User: The target is a DUF3060 domain-containing protein from Microbacterium.

Target sequence: MTVDPNPSTPAADPGSLSCGDGGSQSVSGSEQTVRVTGTCAELTVSGSALTVDASTATVGTLRISGDRARVVAGGIEVLVVQGNDGAVESAAGIGSVDLSGDRTTVQAAGAIAAATVRGQDNAVRAVGGIGSMTVEGRGNQVG

Starting antibody Fv, numbered sequentially along each chain: VH: EVKLVESGGDLVKPGGSLKLSCAASGFEFGFKKMSWVRQTPDKRLEWVATIWHGGSSKYYPDSVKGRFTISRDNAKNTLYLQIDSLKSEDTAIYFCAREGLLIELDYWGQGTSVTVSS VL: DIVMTQSPATLSVTPGDRVSLSCRASQTIYEFLHWYQQKSHESPRLLIKFASELLSGIPSRFSGSGSGSDFTLSINSVEPEDVGVYYCQNAYSNLPTFGGGTKLEIK

Structure prediction before any mutation:
């Protein structure tokens, strides 16, 4: 269990974590599946090859610093990805995407208001379209 | 419509090699983690390889590690499995499967048959 | 590695019967388990994800339950089209290991 920046967070279950109503959670470890529920102010994914099922959660800031992370969320306001080889799906829109890692895919069922992509070989797709784009680096596919 | 079509299965002798292919269509192939799963004659399913969407991370069970190599060509929407040093226990139907983000194998090909026999 | 054990190996039933198929994991996998159906001469098909979440298009007579290490797939009233082999799959680790399968057949 990583350090929890919100001391009011309920005791962690290794397979399921709850943000409650506006709390925060951190996921670490490697090569395992974790479920996250509730309304998260911040969700941090820092382990290696983690699978995170947050499909019933809404997330303020989703921050991914680990590699090979795979995250499904109900909705995301701010997505920050620094790790490589990740995959993120949102069942709704995403407010903003800041993607600086490599070989990461992001897919939203709604709109993405703003996408900034600076790493290499990334892909970002939104069914509802992407409002504004800043795309740097090589091999990125944003649209 | 999602389609996965395997090919390359054959009758081979122990010690030989084969390369299996899986042609994908109907989805963003470069977004998906892909797996090979084989079905032995007794109808058991055995996962034998997984590759991340970017092609850089690959996983195998100990039973095939060192003999099996998974690879992909995202430009051609094709998944591959190289099988070296074939053994009789490698006799199986080999399925190509698409893996969702939550490790669910949500689409499978029809399979390609590999028989290892003297 | 997580070992998945299914029982019974074979179920012979009459159409209309309620059946239950068991899957046991060698350690807790919480609710992270998927179920597949394979009909004769077909590829496996995902039925249920995360122990109890029925996929769109799967008949409502199918249901899944359980958590931790013990899981059940139930068919409320078996129909002849349900004949086939049912597999459970570990979805907790990156290694998608399968149970040995349960063959469902009509008497």
């Amino acid at each position: 269990m990583t350090v929890d920046p919100n001391p009011s967070t309920p005791a962690a279950d290794p397979g399921s974590l709850s943000c409650g109503d506006g709390g925060s959670q951190s996921v670490s470890g490697s090569e395992q599946t974790v479920r996250v529920t509730g309304t998260c102010a911040e969700l941090t994914v820092s382990g290696s090859a983690l699978t995170v099922d947050a499909s019933t959660a809404t997330v303020g800031t989703l921050r991914i610093s680990g590699d090979r992370a795979r995250v499904v969320a109900g909705g995301i306001e701010v997505l920050v990805v620094q790790g490589n080889d990740g995959a993120v799906e949102s069942a709704a829109g995403i407010g903003s995407v800041d993607l600086s890692g490599d070989r990461t895919t992001v897919q939203a069922a709604g709109a993405i208001a703003a996408a900034t992509v600076r790493g290499q070989d990334n892909a970002v797709r939104a069914v509802g379209g992407i409002g504004s784009m800043t795309v740097e680096g090589r091999g990125n596919q944003v649209g | 419509e999602v389609k996965l079509v395997e090919s390359g299965g054959d009758l081979v002798k122990p010690g030989g090699s084969l390369k299996l292919s899986c042609a994908a269509s109907g989805f963003e192939f470069g977004f998906k983690k892909m797996s090979w799963v084989r079905q032995t004659p007794d109808k058991r399913l055995e996962w034998v390889a997984t590759i991340w969407h970017g092609g850089s991370s690959k996983y195998y069970p100990d039973s095939v590690k060192g003999r099996f190599t998974i690879s992909r060509d995202n430009a051609k929407n094709t998944l591959y499995l190289q099988i070296d040093s074939l053994k009789s226990e490698d006799t199986a139907i080999y399925f190509c499967a698409r893996e969702g983000l939550l490790i669910e194998l949500d689409y499978w090909g029809q399979g390609t048959s590999v028989t290892v026999s003297s | 590695d997580i070992v998945m054990t299914q029982s019974p190996a074979t179920l012979s039933v009459t159409p209309g019967d309620r059946v239950s198929l068991s899957c046991r994991a060698s350690q807790t996998i919480y609710e992270f388990l998927h179920w597949y159906q394979q009909k004769s001469h077909e590829s496996p098909r995902l039925l249920i994800k995360f122990a109890s979440e029925l996929l769109s298009g799967i008949p409502s007579r199918f249901s899944g339950s359980g958590s931790g290490s013990d899981f059940t797939l139930s068919i409320n009233s078996v129909e002849p089209e349900d004949v086939g082999v049912y597999y459970c799959q570990n979805a907790y680790s990156n290694l998608p290991t399968f149970g040995g399968g349960t063959k469902l057949e009509i008497k």

Everything said here about structures and binding comes from computation rather than measurement.

Is the L:E53D/L:N94R variant predicted to be a stronger or weaker binder than the starting design?

Expert: Much weaker. Light-chain L:E53 forms a salt bridge with target R35, and L:N94 lies against target E31. (Target residues carry no prefix; H: marks the heavy chain.) Aspartate shortens the reach and arginine adds bulk, but the variant has no reliable pose to show which matters. The starting design remains the running best.

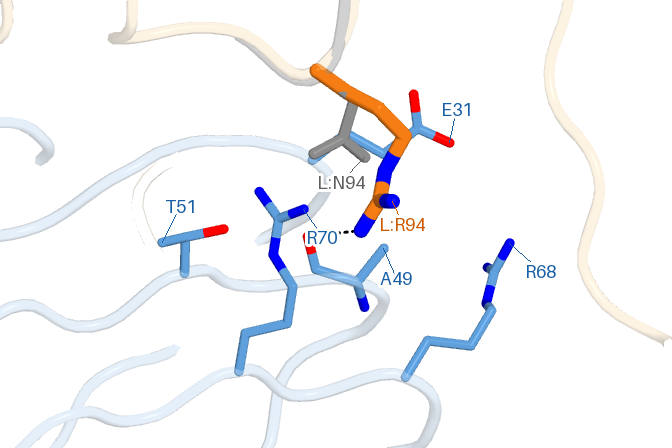
L:N94R near target E31, A49 and R68, with the old side chain gray, the new one orange and target residues blue. Here and below, any dashes link polar atoms that lie close in one sampled model; the description keeps to bonds found in a majority of the models.

User: Could H:L102I/L:F50L cost the binder some of its grip?

Expert: Yes, the predicted grip loosens sharply. H:I102 keeps the leucine's contacts with D53 and V72, but L:L50 only grazes R35 and D53, where phenylalanine rested firmly. Elsewhere, H:G100 loses its backbone hydrogen bond to R70, while L:N94 gains a bond to that arginine. The lost contacts may explain the drop, though neither edit is isolated.

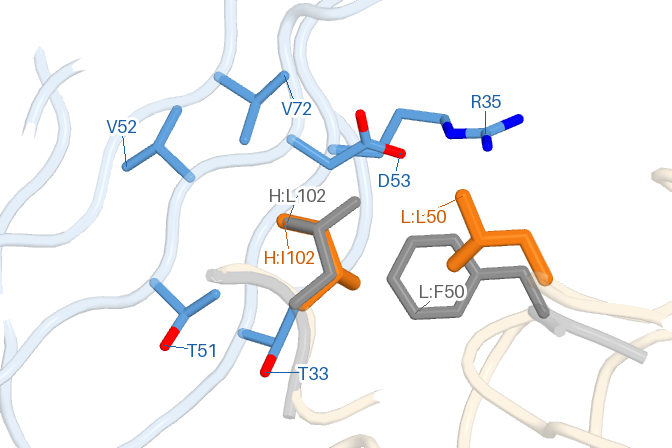
H:L102I and L:F50L with target R35, D53 and V72.

User: Assume H:Y59E/H:L102V/L:A91S were introduced. Is binding predicted to drop?

Expert: Yes, it is predicted to drop. In CDR-H2, H:Y59 hydrogen-bonds to R68, whereas glutamate loses that bond and sits near the like-charged E31. The shorter H:V102 trades V72 for T51, and neighboring H:L101 leaves A87. L:S91 keeps the backbone bond to T33. Repulsion and thinner packing are both plausible causes.

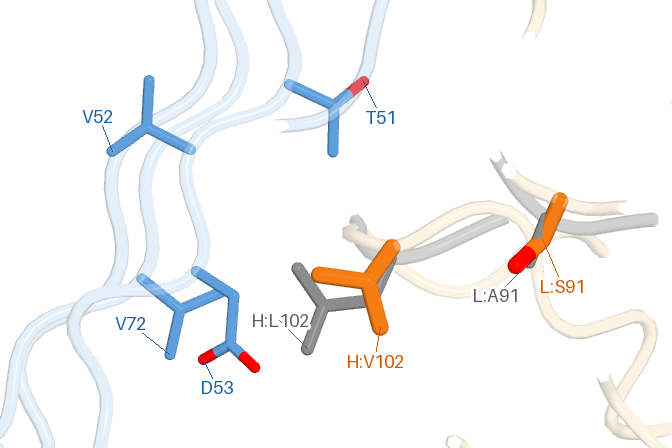
H:L102V and L:A91S with target T51, D53 and V72.

User: Would H:F31S/L:F32Y bind more strongly or more weakly than the running best?

Expert: Far more weakly, by prediction. H:F31 in CDR-H1 covers T105, Q107, A123 and R125, while L:F32 in CDR-L1 covers G15, T33, V34 and R35. Serine removes one ring and tyrosine adds a hydroxyl to the other. Either might disturb a broad contact, but no dependable complex emerges to tell.

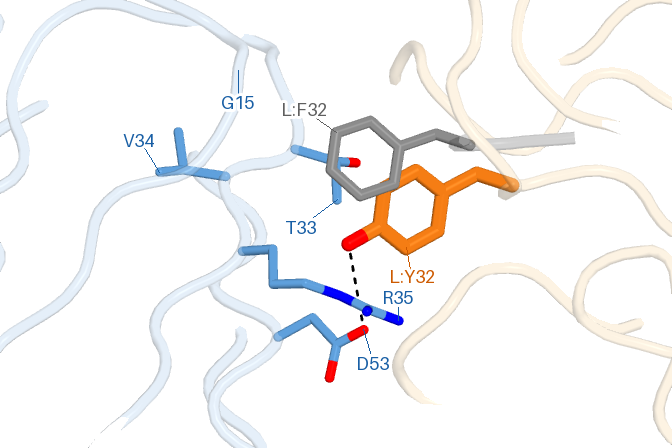
L:F32Y beside target G15, T33, V34 and R35.

User: Might H:G30A/H:G100A/H:L102N loosen the hold on the target?

Expert: Yes, the modelled hold is much looser, and the binder's placement becomes uncertain. H:G30 only brushes T105, but in CDR-H3, H:G100 bonds to R70 through its backbone and H:L102 sits on D53 and V72. A methyl group could restrict that backbone, and asparagine is a poorer partner for valine.

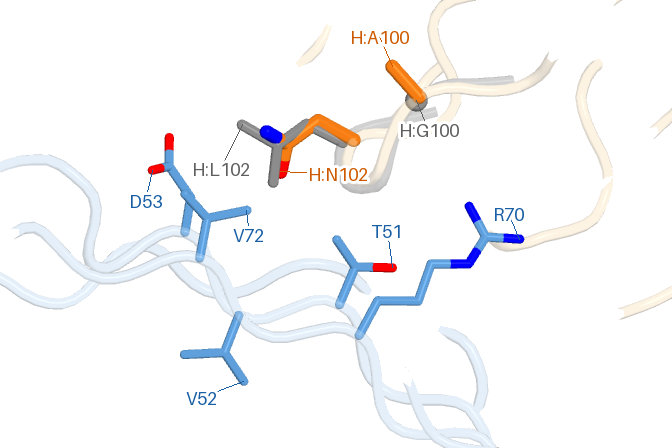
H:L102N and H:G100A with target D53, R70 and V72.

User: Suppose H:L101F/H:L102F/H:I103M went in. Is binding expected to fall?

Expert: Yes, it is expected to fall steeply. These CDR-H3 residues lie across the target's strands: H:L101 on R70, V72 and A87 through E89, H:L102 on D53 and V72, and H:I103 on T51. The replacements remain hydrophobic, so shape or bulk may be the problem, although there is no trustworthy pose to confirm it.

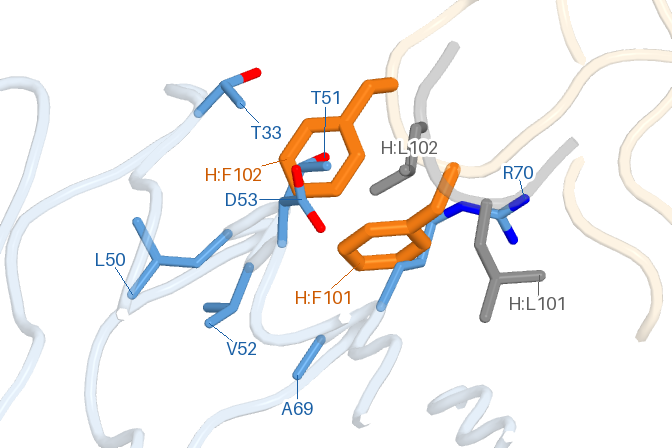
H:L101F and H:L102F overlaid on the earlier design's pose, near target T51, D53 and R70.

User: Is H:I103V/L:Y30D stronger or weaker than the running best?

Expert: It is predicted to be much weaker, with no clear binding position. Valine shortens the side chain touching T51. Aspartate replaces the L:Y30 ring, which rests on the target loop at P14 and G15. Aromatic rings pair well with proline, so losing this one may contribute.

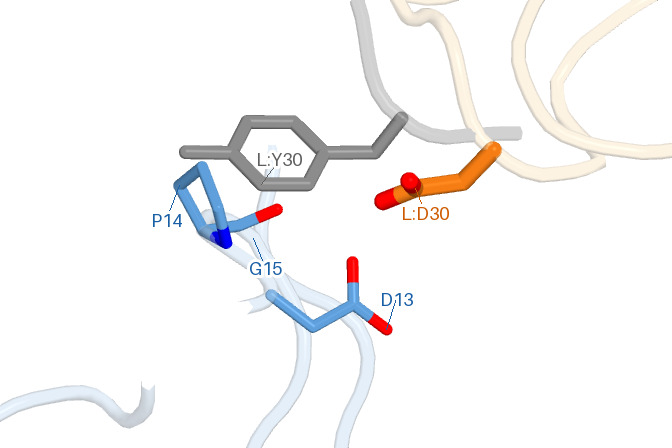
L:Y30D beside target D13, P14 and G15.

User: Could L:F50Y/L:Y92E weaken the grip?

Expert: Yes, the computed grip weakens greatly. L:F50 lies against R35 and D53. In CDR-L3, L:Y92 lies along Q32 and T33 and hydrogen-bonds to both, using its backbone for T33. Glutamate could keep backbone bonds but lacks the ring's broad surface. With the pose unresolved, the hydroxyl added at L:50 is equally hard to rule out.

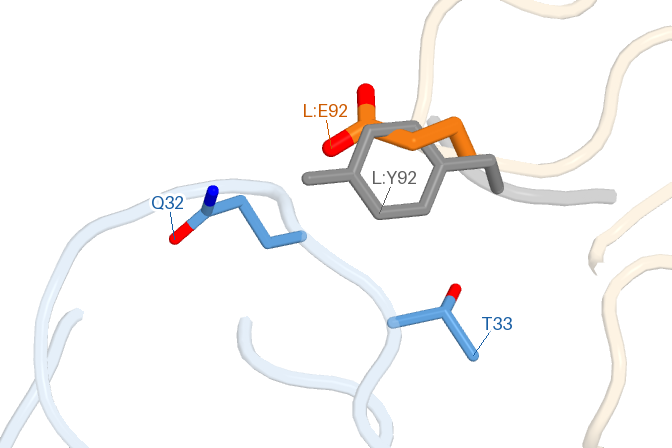
L:Y92E beside target Q32 and T33.

User: Assume H:K33F/L:S93T were made. Is binding predicted to drop?

Expert: No, it is predicted to rise. H:K33 presses against R70, putting two positive charges together. Phenylalanine keeps the contact without the repulsion and also reaches A87. L:T93, like the serine before it, hardly meets E31, while H:H53 shifts from G86 and R103 toward T105. Relief of the charge conflict is the likeliest explanation, though the edits come as a pair. Both carry forward in the new running best.

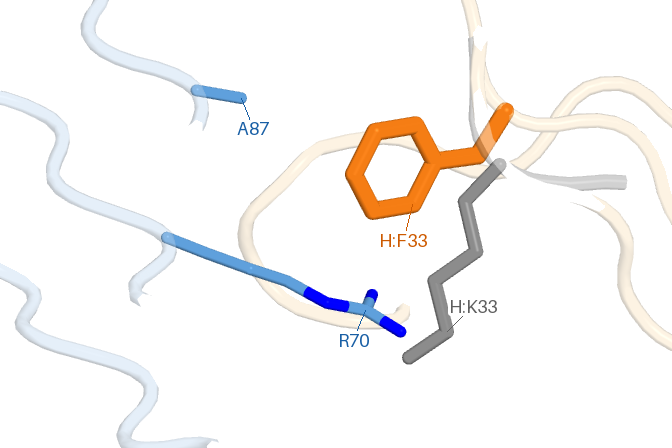
H:K33F with target R70 and A87.

User: Does H:I103F/L:F32S/L:A91S make a stronger or weaker binder than the running best?

Expert: A much weaker one, the prediction says. H:F103 keeps T51 and adds R70, and L:S91 retains the backbone bond to T33. However, L:S32 merely skims T33, giving up the ring's spread from G15 to R35, and L:F50 also comes off R35. That loss of light-chain packing probably outweighs the gain.

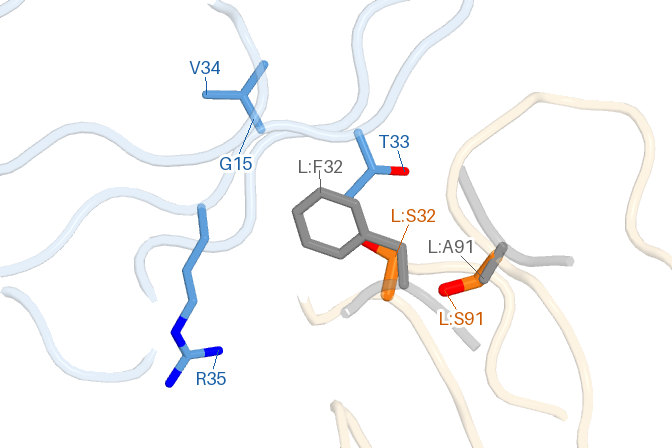
L:F32S and L:A91S with target G15, T33, V34 and R35.

User: Could H:E28W/L:E31K cost the binder some grip?

Expert: Yes, the predicted grip loosens. H:E28 has little contact with R125 in the running best, and tryptophan settles against both Q107 and R125. But lysine at L:31 gives up the salt bridge to R35 and finds no lasting partner, while L:F50 slips off R35. The new packing apparently cannot make up for those losses.

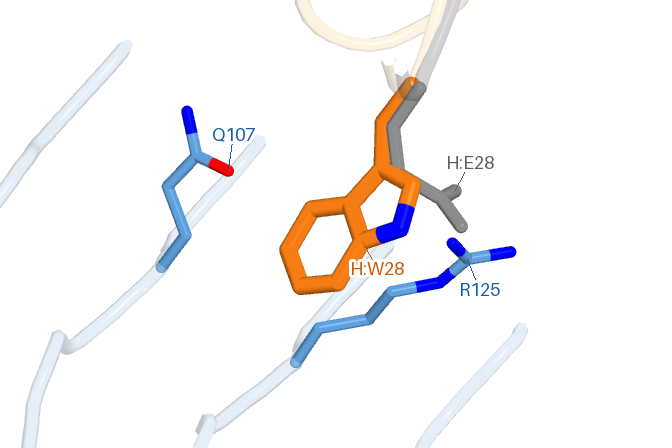
H:E28W with target Q107 and R125.

User: If H:W52N/H:S57D/L:N94P were introduced, would binding be expected to drop?

Expert: No, it is expected to rise. H:W52 covers R68, R70 and D85, whereas asparagine scarcely reaches D85. H:D57 now lies against R68, a suitable partner for an acid, though it is also near the like-charged D85. L:P94 stays on E31 but loses a hydrogen bond to the A49 backbone. H:H53 regains its bond to the R103 backbone, and H:F33 leaves A87. These mixed contacts do not clearly explain the gain. All three edits join the running best.

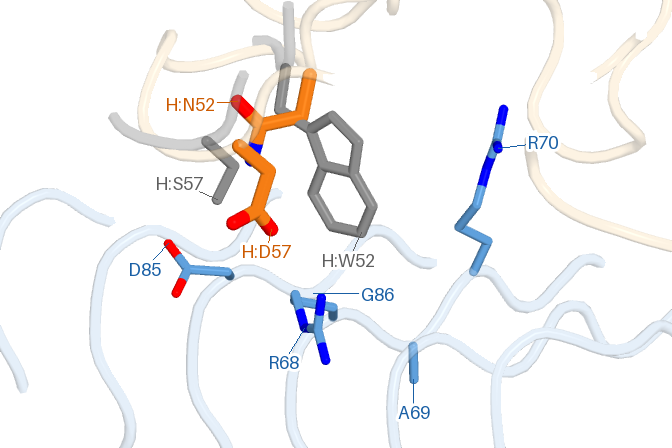
H:W52N and H:S57D with target R68, R70 and D85.

User: Is the H:N52I/L:F50M variant stronger or weaker than the running best?

Expert: Neither, it is predicted to be about on par. Isoleucine makes fuller contact with D85, while methionine keeps D53 but lets go of R35. H:F33 and L:E31 gain packing on A87 and R35, respectively, as H:H53 loses its R103 bond and H:I103 leaves T51. The changes may cancel out, and the running best stands.

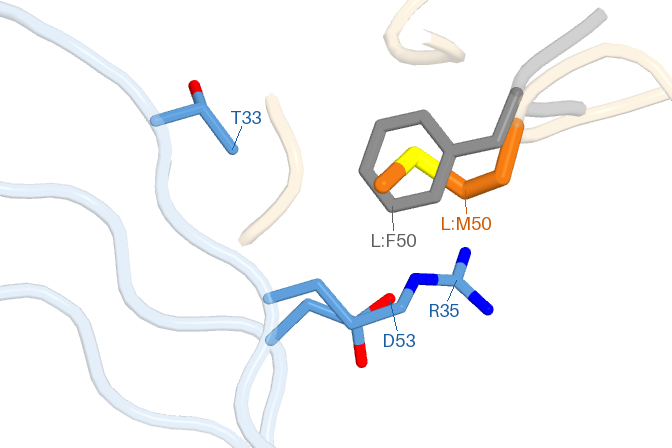
L:F50M with target T33, R35 and D53.

User: Might H:H53T/H:L101E/L:F50W cost some of the hold on the target?

Expert: Yes, the modelled hold is far looser, with no credible pose. Threonine shortens H:H53, which touches T105 and bonds to R103, and tryptophan enlarges the ring beside R35 and D53. Glutamate puts a charge where H:L101 meets V72, A87, V88 and the acidic E89. That looks unfavorable, but the three edits cannot be separated.

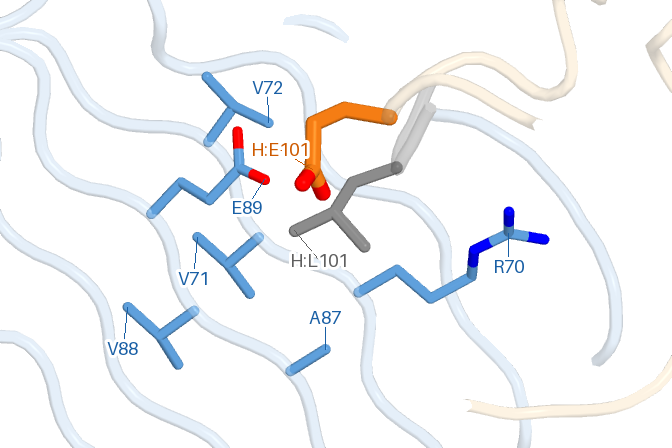
H:L101E overlaid on the earlier design's pose, near target V72, A87, V88 and E89.

User: Assume H:F31E/H:L101Y/L:E31W were introduced. Is binding predicted to fall?

Expert: Yes, it is predicted to fall a long way. The edits remove the H:F31 ring from the patch around T105 and A123, enlarge H:L101 beside V72 and A87, and take away the acid that pairs L:E31 with R35. Any of these could matter, and the modelled complex is too uncertain to say which.

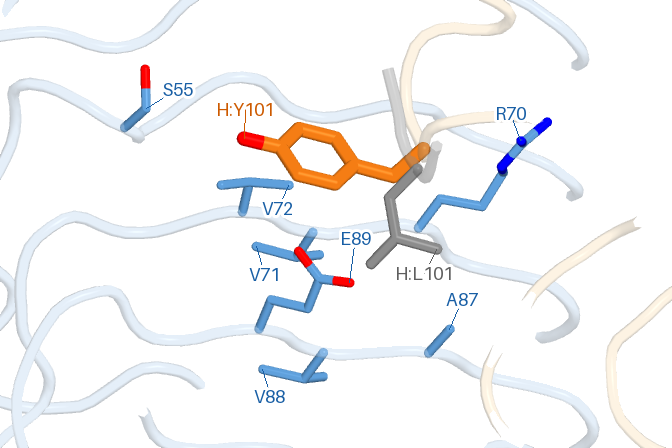
H:L101Y overlaid on the earlier design's pose, near target R70, V72, A87 and E89.

User: Would H:S56G/L:E31D be stronger or weaker than the running best?

Expert: Neither, predicted binding is about level. Glycine loses the H:S56 hydrogen bond to D85, while L:D31 keeps the salt bridge to R35. L:E53 loses its own bridge to R35 but also its unfavorable closeness to target D53, and H:I103 leaves T51. An acid of either length seems to serve at L:31. The running best is unchanged.

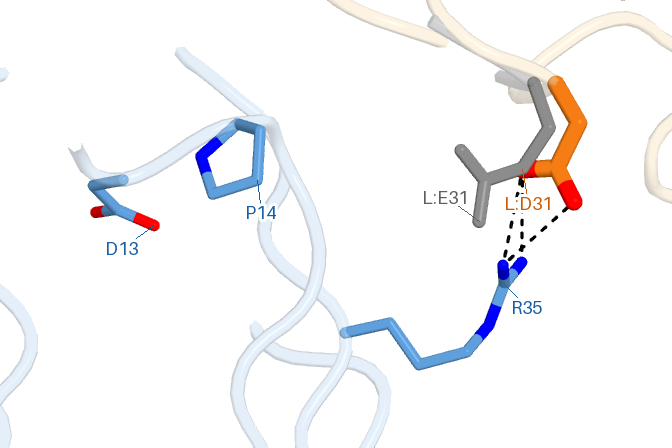
L:E31D with target D13, P14 and R35.

User: Which design is best overall, and what does this target want from a binder?

Expert: The best design carries H:K33F/H:W52N/H:S57D/L:S93T/L:N94P. It is predicted to bind far better than the start, with a confidently modelled interface.

Its sequence: VH: EVKLVESGGDLVKPGGSLKLSCAASGFEFGFKFMSWVRQTPDKRLEWVATINHGGSDKYYPDSVKGRFTISRDNAKNTLYLQIDSLKSEDTAIYFCAREGLLIELDYWGQGTSVTVSS VL: DIVMTQSPATLSVTPGDRVSLSCRASQTIYEFLHWYQQKSHESPRLLIKFASELLSGIPSRFSGSGSGSDFTLSINSVEPEDVGVYYCQNAYTPLPTFGGGTKLEIK

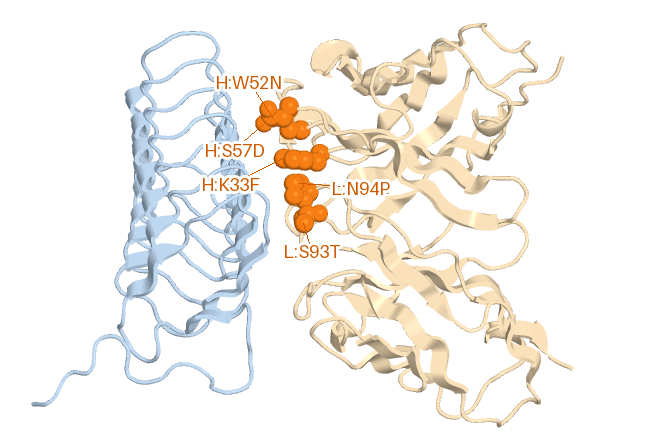
The whole final complex, with the target pale blue, the binder pale orange and side chains that differ from the start as orange spheres.

The predictions favor a compact hydrophobic CDR-H3 across the target's strands: H:G100 for its backbone bond to R70, then H:L101 and H:L102 around V72, with H:I103 at T51. They also favor aromatic rings at H:F31 over T105 and A123, L:Y30 on P14, L:F32 over T33 to R35, and L:Y92 along Q32 and T33. Every step that changes one of these residues fares worse, although always with other edits alongside.

Around that core, the favored design pairs charges: L:E31 and L:E53 with R35, H:E28 with R125, H:E99 with R70, and H:K32 with E89. Beside R70, it has a neutral ring at H:33 in place of lysine. There appears to be more freedom at H:52 and H:56, and methionine can stand in at L:50, at least together with H:N52I.

The predictions argue against a positive charge facing R70, losing the acid at L:31, shrinking the main aromatic contacts, and putting bulky or charged side chains at H:101.